Scientist: The target is a Rieske domain-containing protein from Cytophagales, possibly just one domain of it. Its sequence is: MAWHKLFNSSAEAKAAIPLTKAKLFIIDGQRICLAQTAAGFFAVDDECPHLGESLSKGTTNYLNEVVCPWHNYRYNLNNGAECKYRTRSVKTYSIKEEAAGLYIEV

The binder is a nanobody, starting from this sequence: QVQLQESGGGLVQPGGSLRLSCAASGFTFSSANMYWVRQAPEKGLEWVSTIRASGGEPYYKDSVKGRFTVSRDNAKNTLYLQMNSLKPEDAAQYYCAKPKKPVVPVGGNLAEYFYRGQGTQVTVSS

Backbone model:
């Protein structure tokens, strides 16, 4: 596990990933969905546990969830849990924001 | 120095197949996650596929899933792309790519994030 810099500042991160949106990163070969909500930035595996759709093509909502665009399955961004417990949880990744930028542990 | 040499491109009809190869040298190939990227005329560089150093869990752009298969032979320092059911929109210069850093944002201008070879041309026409 190692920390990787995603952005050089919070402003850069917010410009690249506006509120309610997500972006796909490949980090050391791993597909990761980086999403913004009102609570900040969150990272989960990009593959939707339901049928494998890309979560980064979806949106986030006021409940701090990422919403899969295919069948509207919703995953809590803090713990990865699907809102009705119908699927396995999606893996979450630690994000930290420092003076030097935004980082992810992968 | 990183060196990547693509081959196997050509002209095919829609529905045809091609197998691209990439000979790699100048780095420890078996430790590198590898990418295929492509560029159509008057378009930016587009991500196509990724494969981990171990060869596990290949990953594809949606429009090529089920048609393309990325693979690698770490003993031969070679990356492959099997392209089946080719469509006119697949026509492009295809590049074998090694990331300069572990983090690769998907979308946007990819050219600055990769070492690339000279590319190999894929043309699809009836």
């Amino acid at each position: 596990m190692a920390w990787h810099k995603l952005f050089n500042s919070s402003a850069e991160a917010k410009a690249a990933i506006p509120l309610t949106k997500a972006k796909l990163f490949i980090i050391d070969g791993q597909r990761i969905c980086l999403a913004q909500t009102a609570a900040g930035f969150f990272a989960v595996d990009d593959e939707c546990p339901h049928l494998g759709e890309s979560l980064s093509k979806g949106t986030t909502n006021y409940l701090n969830e990422v919403v899969c665009p295919w069948h509207n399955y919703r995953y809590n961004l803090n713990n990865g849990a699907e809102c009705k417990y119908r699927t396995r949880s999606v893996k979450t990744y630690s994000i930290k924001e420092e003076a030097a930028g935004l980082y992810i542990e992968v | 120095q990183v060196q990547l040499q693509e081959s196997g491109g050509g002209l095919v009809q829609p529905g045809g197949s091609l197998r691209l190869s990439c000979a790699a040298s100048g780095f420890t190939f078996s430790s590198a996650n590898m990418y295929w990227v492509r560029q159509a005329p008057e378009k930016g560089l587009e991500w196509v596929s990724t494969i981990r150093a171990s060869g596990g869990e290949p990953y594809y752009k949606d429009s090529v899933k089920g048609r393309f298969t990325v693979s690698r032979d770490n003993a031969k320092n070679t990356l492959y792309l099997q392209m089946n059911s080719l469509k006119p929109e697949d026509a492009a210069q295809y590049y074998c790519a090694k990331p300069k850093k572990p983090v690769v944002p998907v979308g946007g201008n990819l050219a600055e994030y990769f070492y690339r070879g000279q590319g190999t041309q894929v043309t699809v026409s009836s």

Which part of the target are we looking at?

Colleague: The site is mostly strand, covering target residues H4 to F7, K23 to I27, Q30 and R31. D28 and G29 lie in a loop, and A16 and K57 in helices. Numbering runs sequentially along each chain, with no antibody scheme. Every structure here, and every gain, loss or tie, is a computational estimate rather than a measurement.

Scientist: Each trial is compared with the best design so far, the parent. What happens with the binder mutations N33A in CDR1 and V103I in CDR3?

Colleague: The pair ranks worse. Alanine removes a polar amide, while isoleucine slightly enlarges a branched hydrophobic side chain. Neither the start nor this variant can be placed reliably on the target, so contacts cannot explain the result.

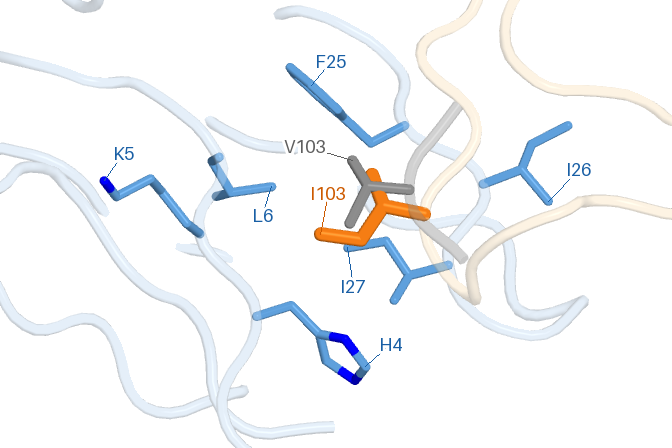
The binder's V103I is shown with the old side chain in gray, the new one in orange, and target residues including H4, L6, F25 and I27 in blue. Dashes in these pictures mark polar contacts in a single prediction; a bond that most other predictions lack is treated as absent in the text.

Scientist: What about V103M alone?

Colleague: Its predicted effect is negative. Methionine is longer and more flexible than valine, whose branched shape suits an extended backbone. With the pose uncertain, I cannot say whether that difference matters here.

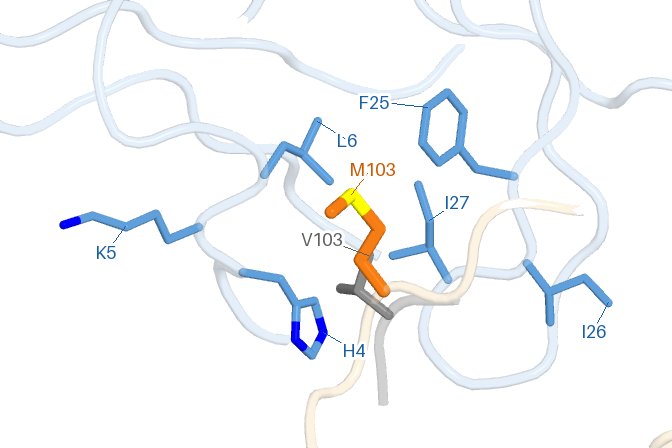
V103M is shown near target residues H4, L6, F25 and I27.

Scientist: And N33E with V106A?

Colleague: That also ranks worse. CDR1 gains a negative charge and CDR3 loses some hydrophobic surface. Either could be responsible, and there is no dependable pose to help separate them.

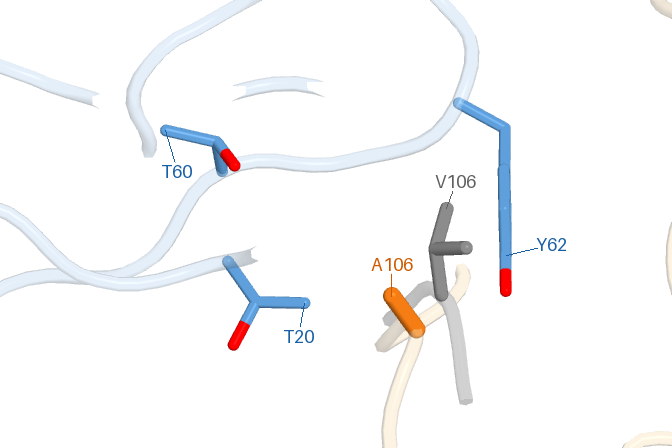
V106A is shown with target residues T20, T60 and Y62, with the old binder superimposed on the new pose.

Scientist: How does N33Q do alongside P102M?

Colleague: The predicted effect is negative. Glutamine carries the same amide one carbon farther out, and methionine frees a CDR3 backbone position that proline holds rigid. A looser loop could be a cost, though the placement is too doubtful to support that inference.

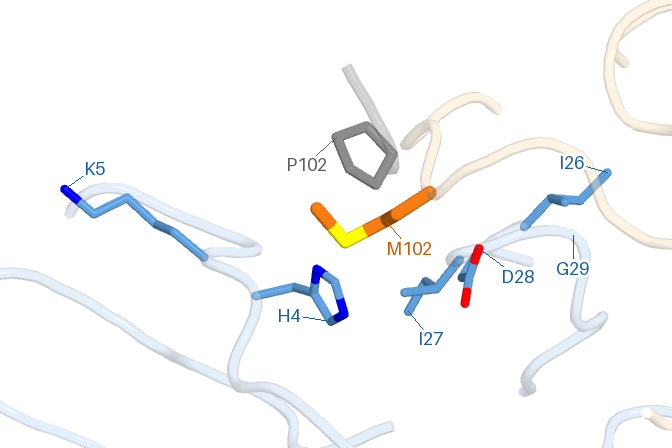
P102M appears with target residues H4, K5 and I26 to G29.

Scientist: Suppose the only mutation is V104Y.

Colleague: It ranks worse than the parent. A compact side chain in CDR3 becomes a large aromatic ring with a hydroxyl, and the binder still has no well-defined position on the target.

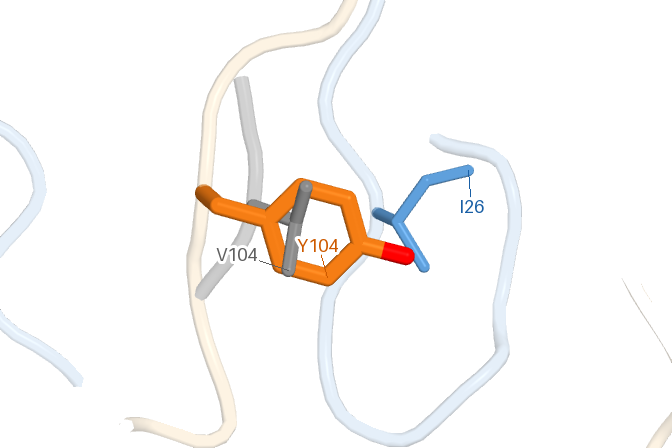
V104Y is shown beside target residue I26.

Scientist: What comes of Y59Q in CDR2 together with V106F?

Colleague: A negative predicted effect. One loop gives up an aromatic ring while another gains one. The arrangement of the complex remains unsettled, and neither mutation can be singled out.

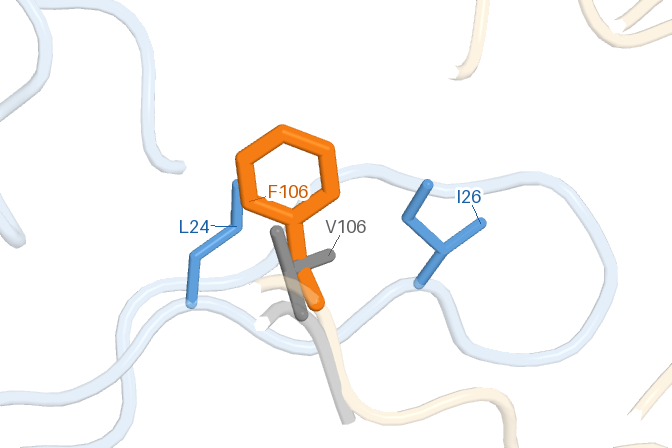
V106F is drawn with target residues L24 and I26.

Scientist: How about N33P and A111G?

Colleague: Together they rank worse. Both alter backbone freedom, with proline restricting CDR1 and glycine loosening CDR3. There are no trustworthy contacts to compare.

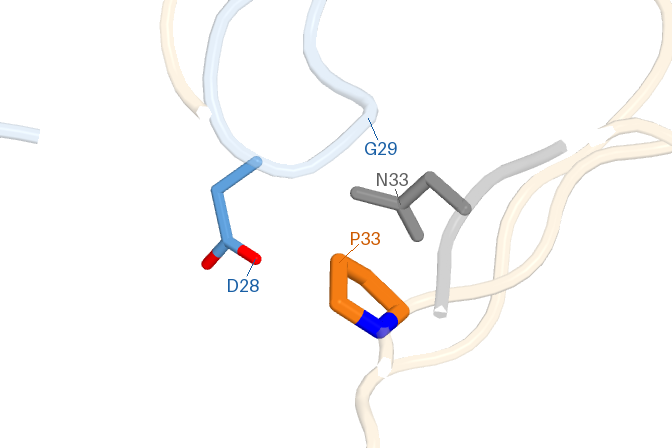
N33P is shown near target residues D28 and G29.

Scientist: What does V103L do?

Colleague: Its predicted effect is negative, again with an uncertain pose. Leucine, like methionine, keeps the position hydrophobic yet falls behind valine. That hints at a preference for valine's size or shape, at least in this parent.

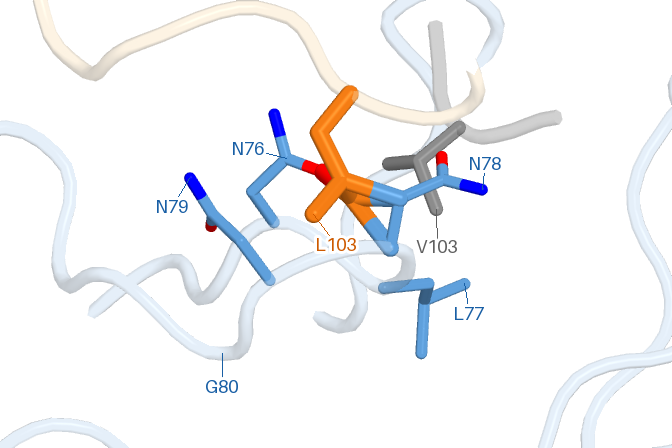
V103L is shown with target residues N76 to G80, with the old binder overlaid on the new pose.

Scientist: And N33Y by itself?

Colleague: It ranks worse, so the start remains the parent. Unlike the earlier changes at binder position 33, this one is isolated, so the drop belongs to replacing a small amide with a bulky ring. The modelled complex is too unreliable to say why.

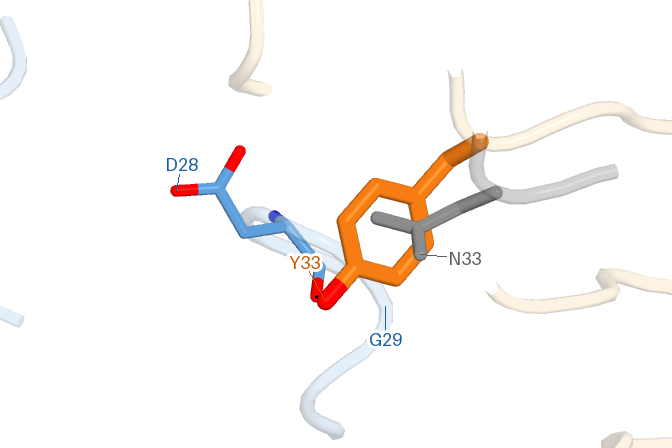
N33Y appears with target residues D28 and G29.

Scientist: What happens with K101G and G107E, both in CDR3?

Colleague: This variant ranks far better and becomes the parent. The binder now has a credible pose, in which its E107 forms a salt bridge with target K23. Glycine has no side chain to offer that lysine, whereas glutamate supplies the opposite charge. Binder G101 makes no consistent contact with the target.

Scientist: So does the salt bridge account for it?

Colleague: It may contribute, but removing K101 could also let the loop bend differently or relieve an unfavorable positive charge. The mutations arrive together, so both go forward and neither gets sole credit.

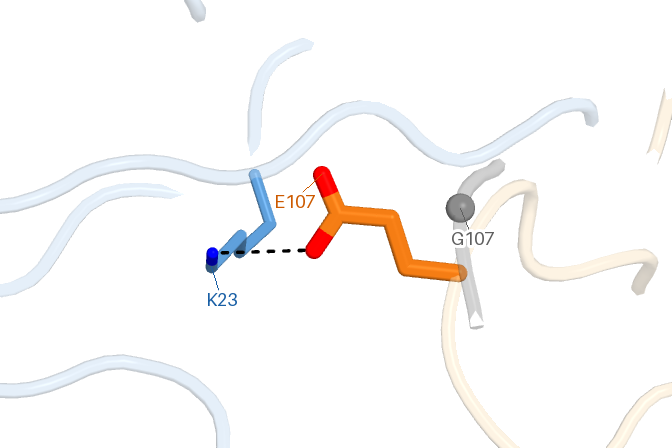
G107E is shown with target residue K23.

Scientist: On that parent, how does E57W in CDR2 fare?

Colleague: It ranks worse. Binder E57 only grazes target R31, and tryptophan finds no lasting contact at all. The mutation may give up a weak attraction to the arginine while leaving a large hydrophobic ring without a partner. The parent keeps E57.

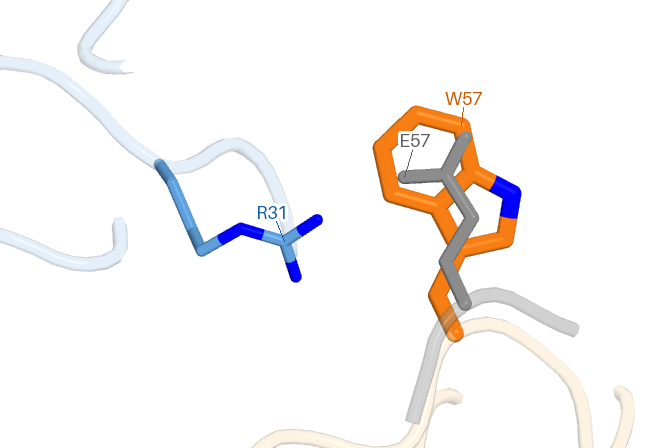
E57W is drawn with target residue R31.

Scientist: What about T50F, also in CDR2?

Colleague: The predicted effect is positive, and F50 is carried forward. The binder's threonine rests against target I26, and phenylalanine keeps that contact while reaching target G29 too. Glycine leaves its backbone accessible, so a flat ring may fit well there beside the hydrophobic isoleucine.

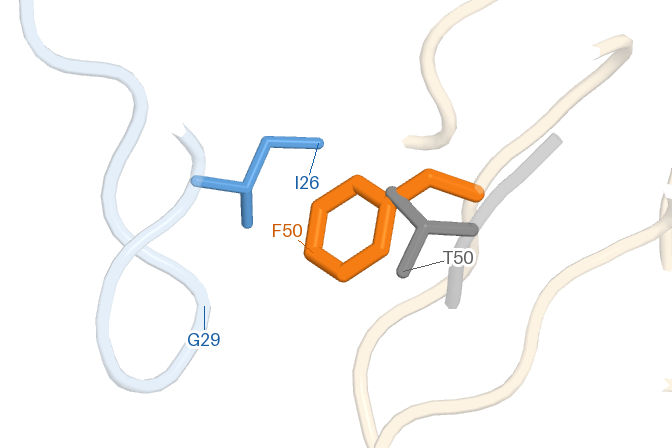
T50F is shown with target residues I26 and G29.

Scientist: Back in CDR3, what is the effect of P105F?

Colleague: It ranks far better and gives us a new parent. The binder's proline contacts only target F25. Phenylalanine retains F25 and adds target F7, A16 and K23, spanning strand and helix residues. Aromatic rings, an alanine methyl and the hydrocarbon stretch of a lysine make suitable surroundings for a hydrophobic side chain. Covering that patch plausibly explains the gain, although releasing proline's backbone constraint may also help.

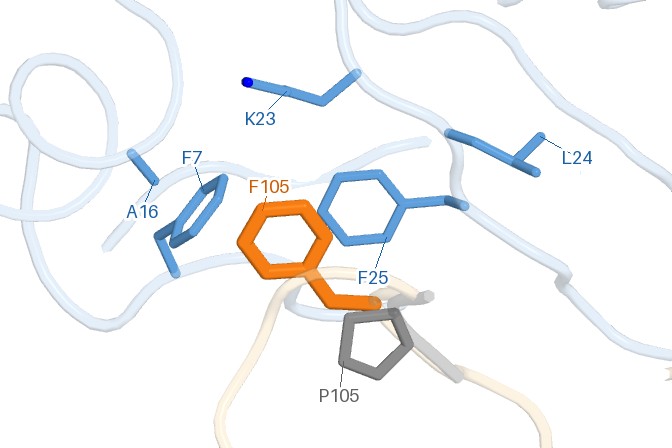
P105F appears among target residues F7, A16, K23, L24 and F25.

Scientist: What if F50T restores the threonine, together with E57T?

Colleague: The predicted effect is positive, and both mutations stay. Binder F50 lies against target I26 and G29, whereas T50 just brushes I26. Binder position 57 has no persistent contact before or after. Elsewhere, the binder's framework W47 and CDR2 Y59 now meet target I26, and its R52 trades a hydrogen bond to the backbone of target G29 for packing against that residue.

Scientist: How does that square with the earlier gain from T50F?

Colleague: The background differs, since F105 is now present and position 57 changes too. Perhaps neighboring rings take over the covering of target I26, or perhaps E57T outweighs a loss at position 50. This trial cannot show that threonine alone beats phenylalanine.

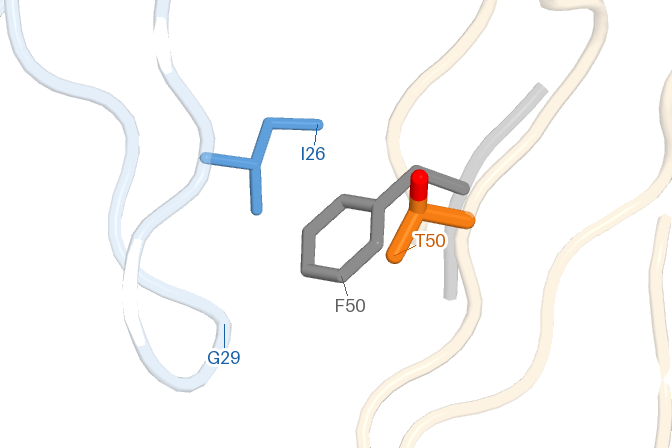
F50T is drawn with target residues I26 and G29.

Scientist: How does V106K compare with that parent?

Colleague: It ranks far worse and is dropped. Binder V106 sits against target L24 and I26 and makes a backbone-to-backbone hydrogen bond with L24. Lysine preserves both interactions with L24 but loses I26. Binder Y59 also loses its contact with target I26 and its hydrogen bond to the G29 backbone, while binder N33 gains one to the backbone of target D28. The likely reading is that a charge suits this hydrophobic strand face poorly and disturbs neighboring packing, which the new hydrogen bond does not repay.

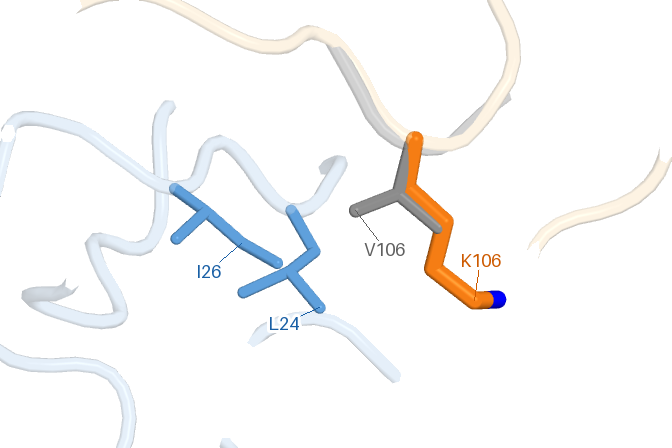
V106K is shown beside target residues L24 and I26.

Scientist: And F105L?

Colleague: The predicted effect is about neutral, so the parent keeps F105. Leucine still reaches target F7 and F25 but no longer A16 or K23, and binder E107 loses its packing against K23. Those contacts therefore seem dispensable here. Since proline touches only F25, what may matter is a hydrophobic residue that reaches both target rings without proline's constraint.

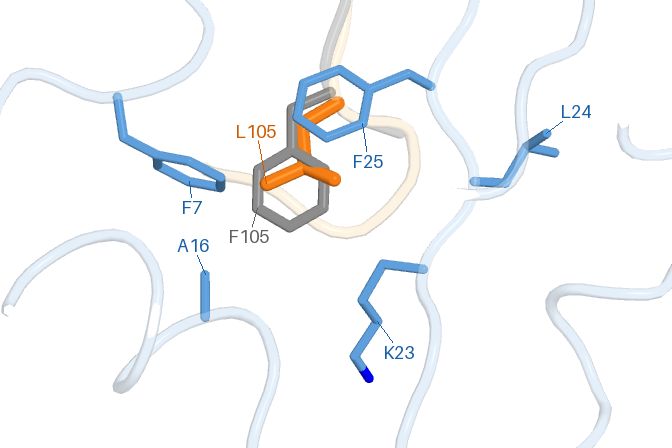
F105L appears among target residues F7, A16, K23, L24 and F25.

Scientist: What about Y35W in CDR1 combined with Y59Q?

Colleague: The predicted effect is strongly negative, and neither is kept. Binder position 35 contacts target I26 with either ring. Binder Y59 lies across target I26, G29 and R31 and hydrogen bonds to the G29 backbone, whereas glutamine engages only R31, through packing and a hydrogen bond. Binder W47 gains contact with target L24. Losing the tyrosine's broad coverage is a plausible cause, but the bulkier W35 could also fit badly, and the trial does not separate them.

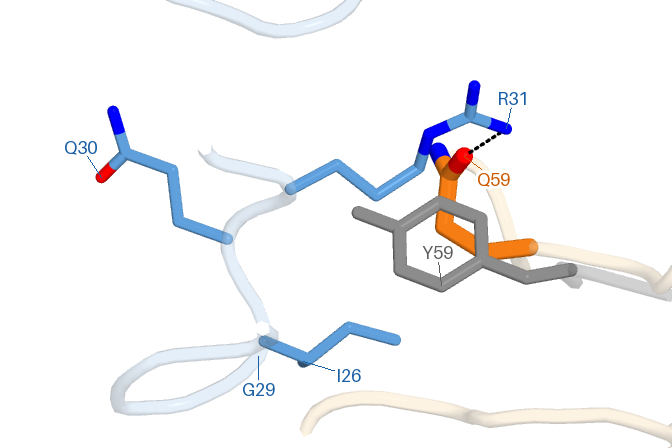
Y59Q is shown with target residues I26, G29, Q30 and R31.

Scientist: Which design is best overall?

Colleague: The one carrying E57T, K101G, P105F and G107E, with position 50 back at its original threonine. It ranks far better than the start and its interface is predicted with confidence, though whether it really binds is unknown. Its sequence is: QVQLQESGGGLVQPGGSLRLSCAASGFTFSSANMYWVRQAPEKGLEWVSTIRASGGTPYYKDSVKGRFTVSRDNAKNTLYLQMNSLKPEDAAQYYCAKPKGPVVFVEGNLAEYFYRGQGTQVTVSS

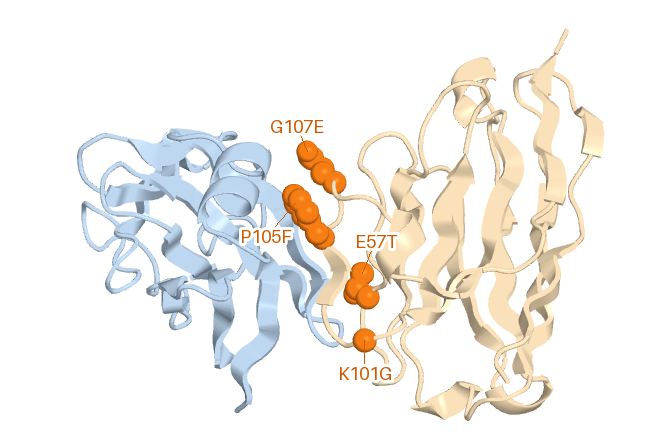
The whole final complex is shown with the target in pale blue, the binder in pale orange, and the side chains that differ from the start as orange spheres.

Scientist: So what does this target want from a binder?

Colleague: The predictions favor a CDR3 that runs along the target's strand and adjoining loop, with backbone hydrogen bonds from binder P102, V104 and V106 to target D28, I26 and L24, respectively. They favor a compact valine at binder position 103, against target H4, L6, F25 and I27, and phenylalanine or leucine at 105, reaching target F7 and F25. Valine suits 106, covering target L24 and I26. An acidic residue at 107 pairs with target K23, though its benefit is seen only together with glycine at 101.

Beyond CDR3, the binder's aromatic Y35, W47 and Y59 gather around target I26, its R52 and Y59 meet target G29, and its framework D62 forms a salt bridge with target K57. The predictions argue against lysine at binder position 106, proline at 105, tryptophan at 57, and the pairing of Y35W with Y59Q. More tentatively, since those poses are uncertain, they also disfavor larger side chains at 103 and tyrosine at 33 or 104.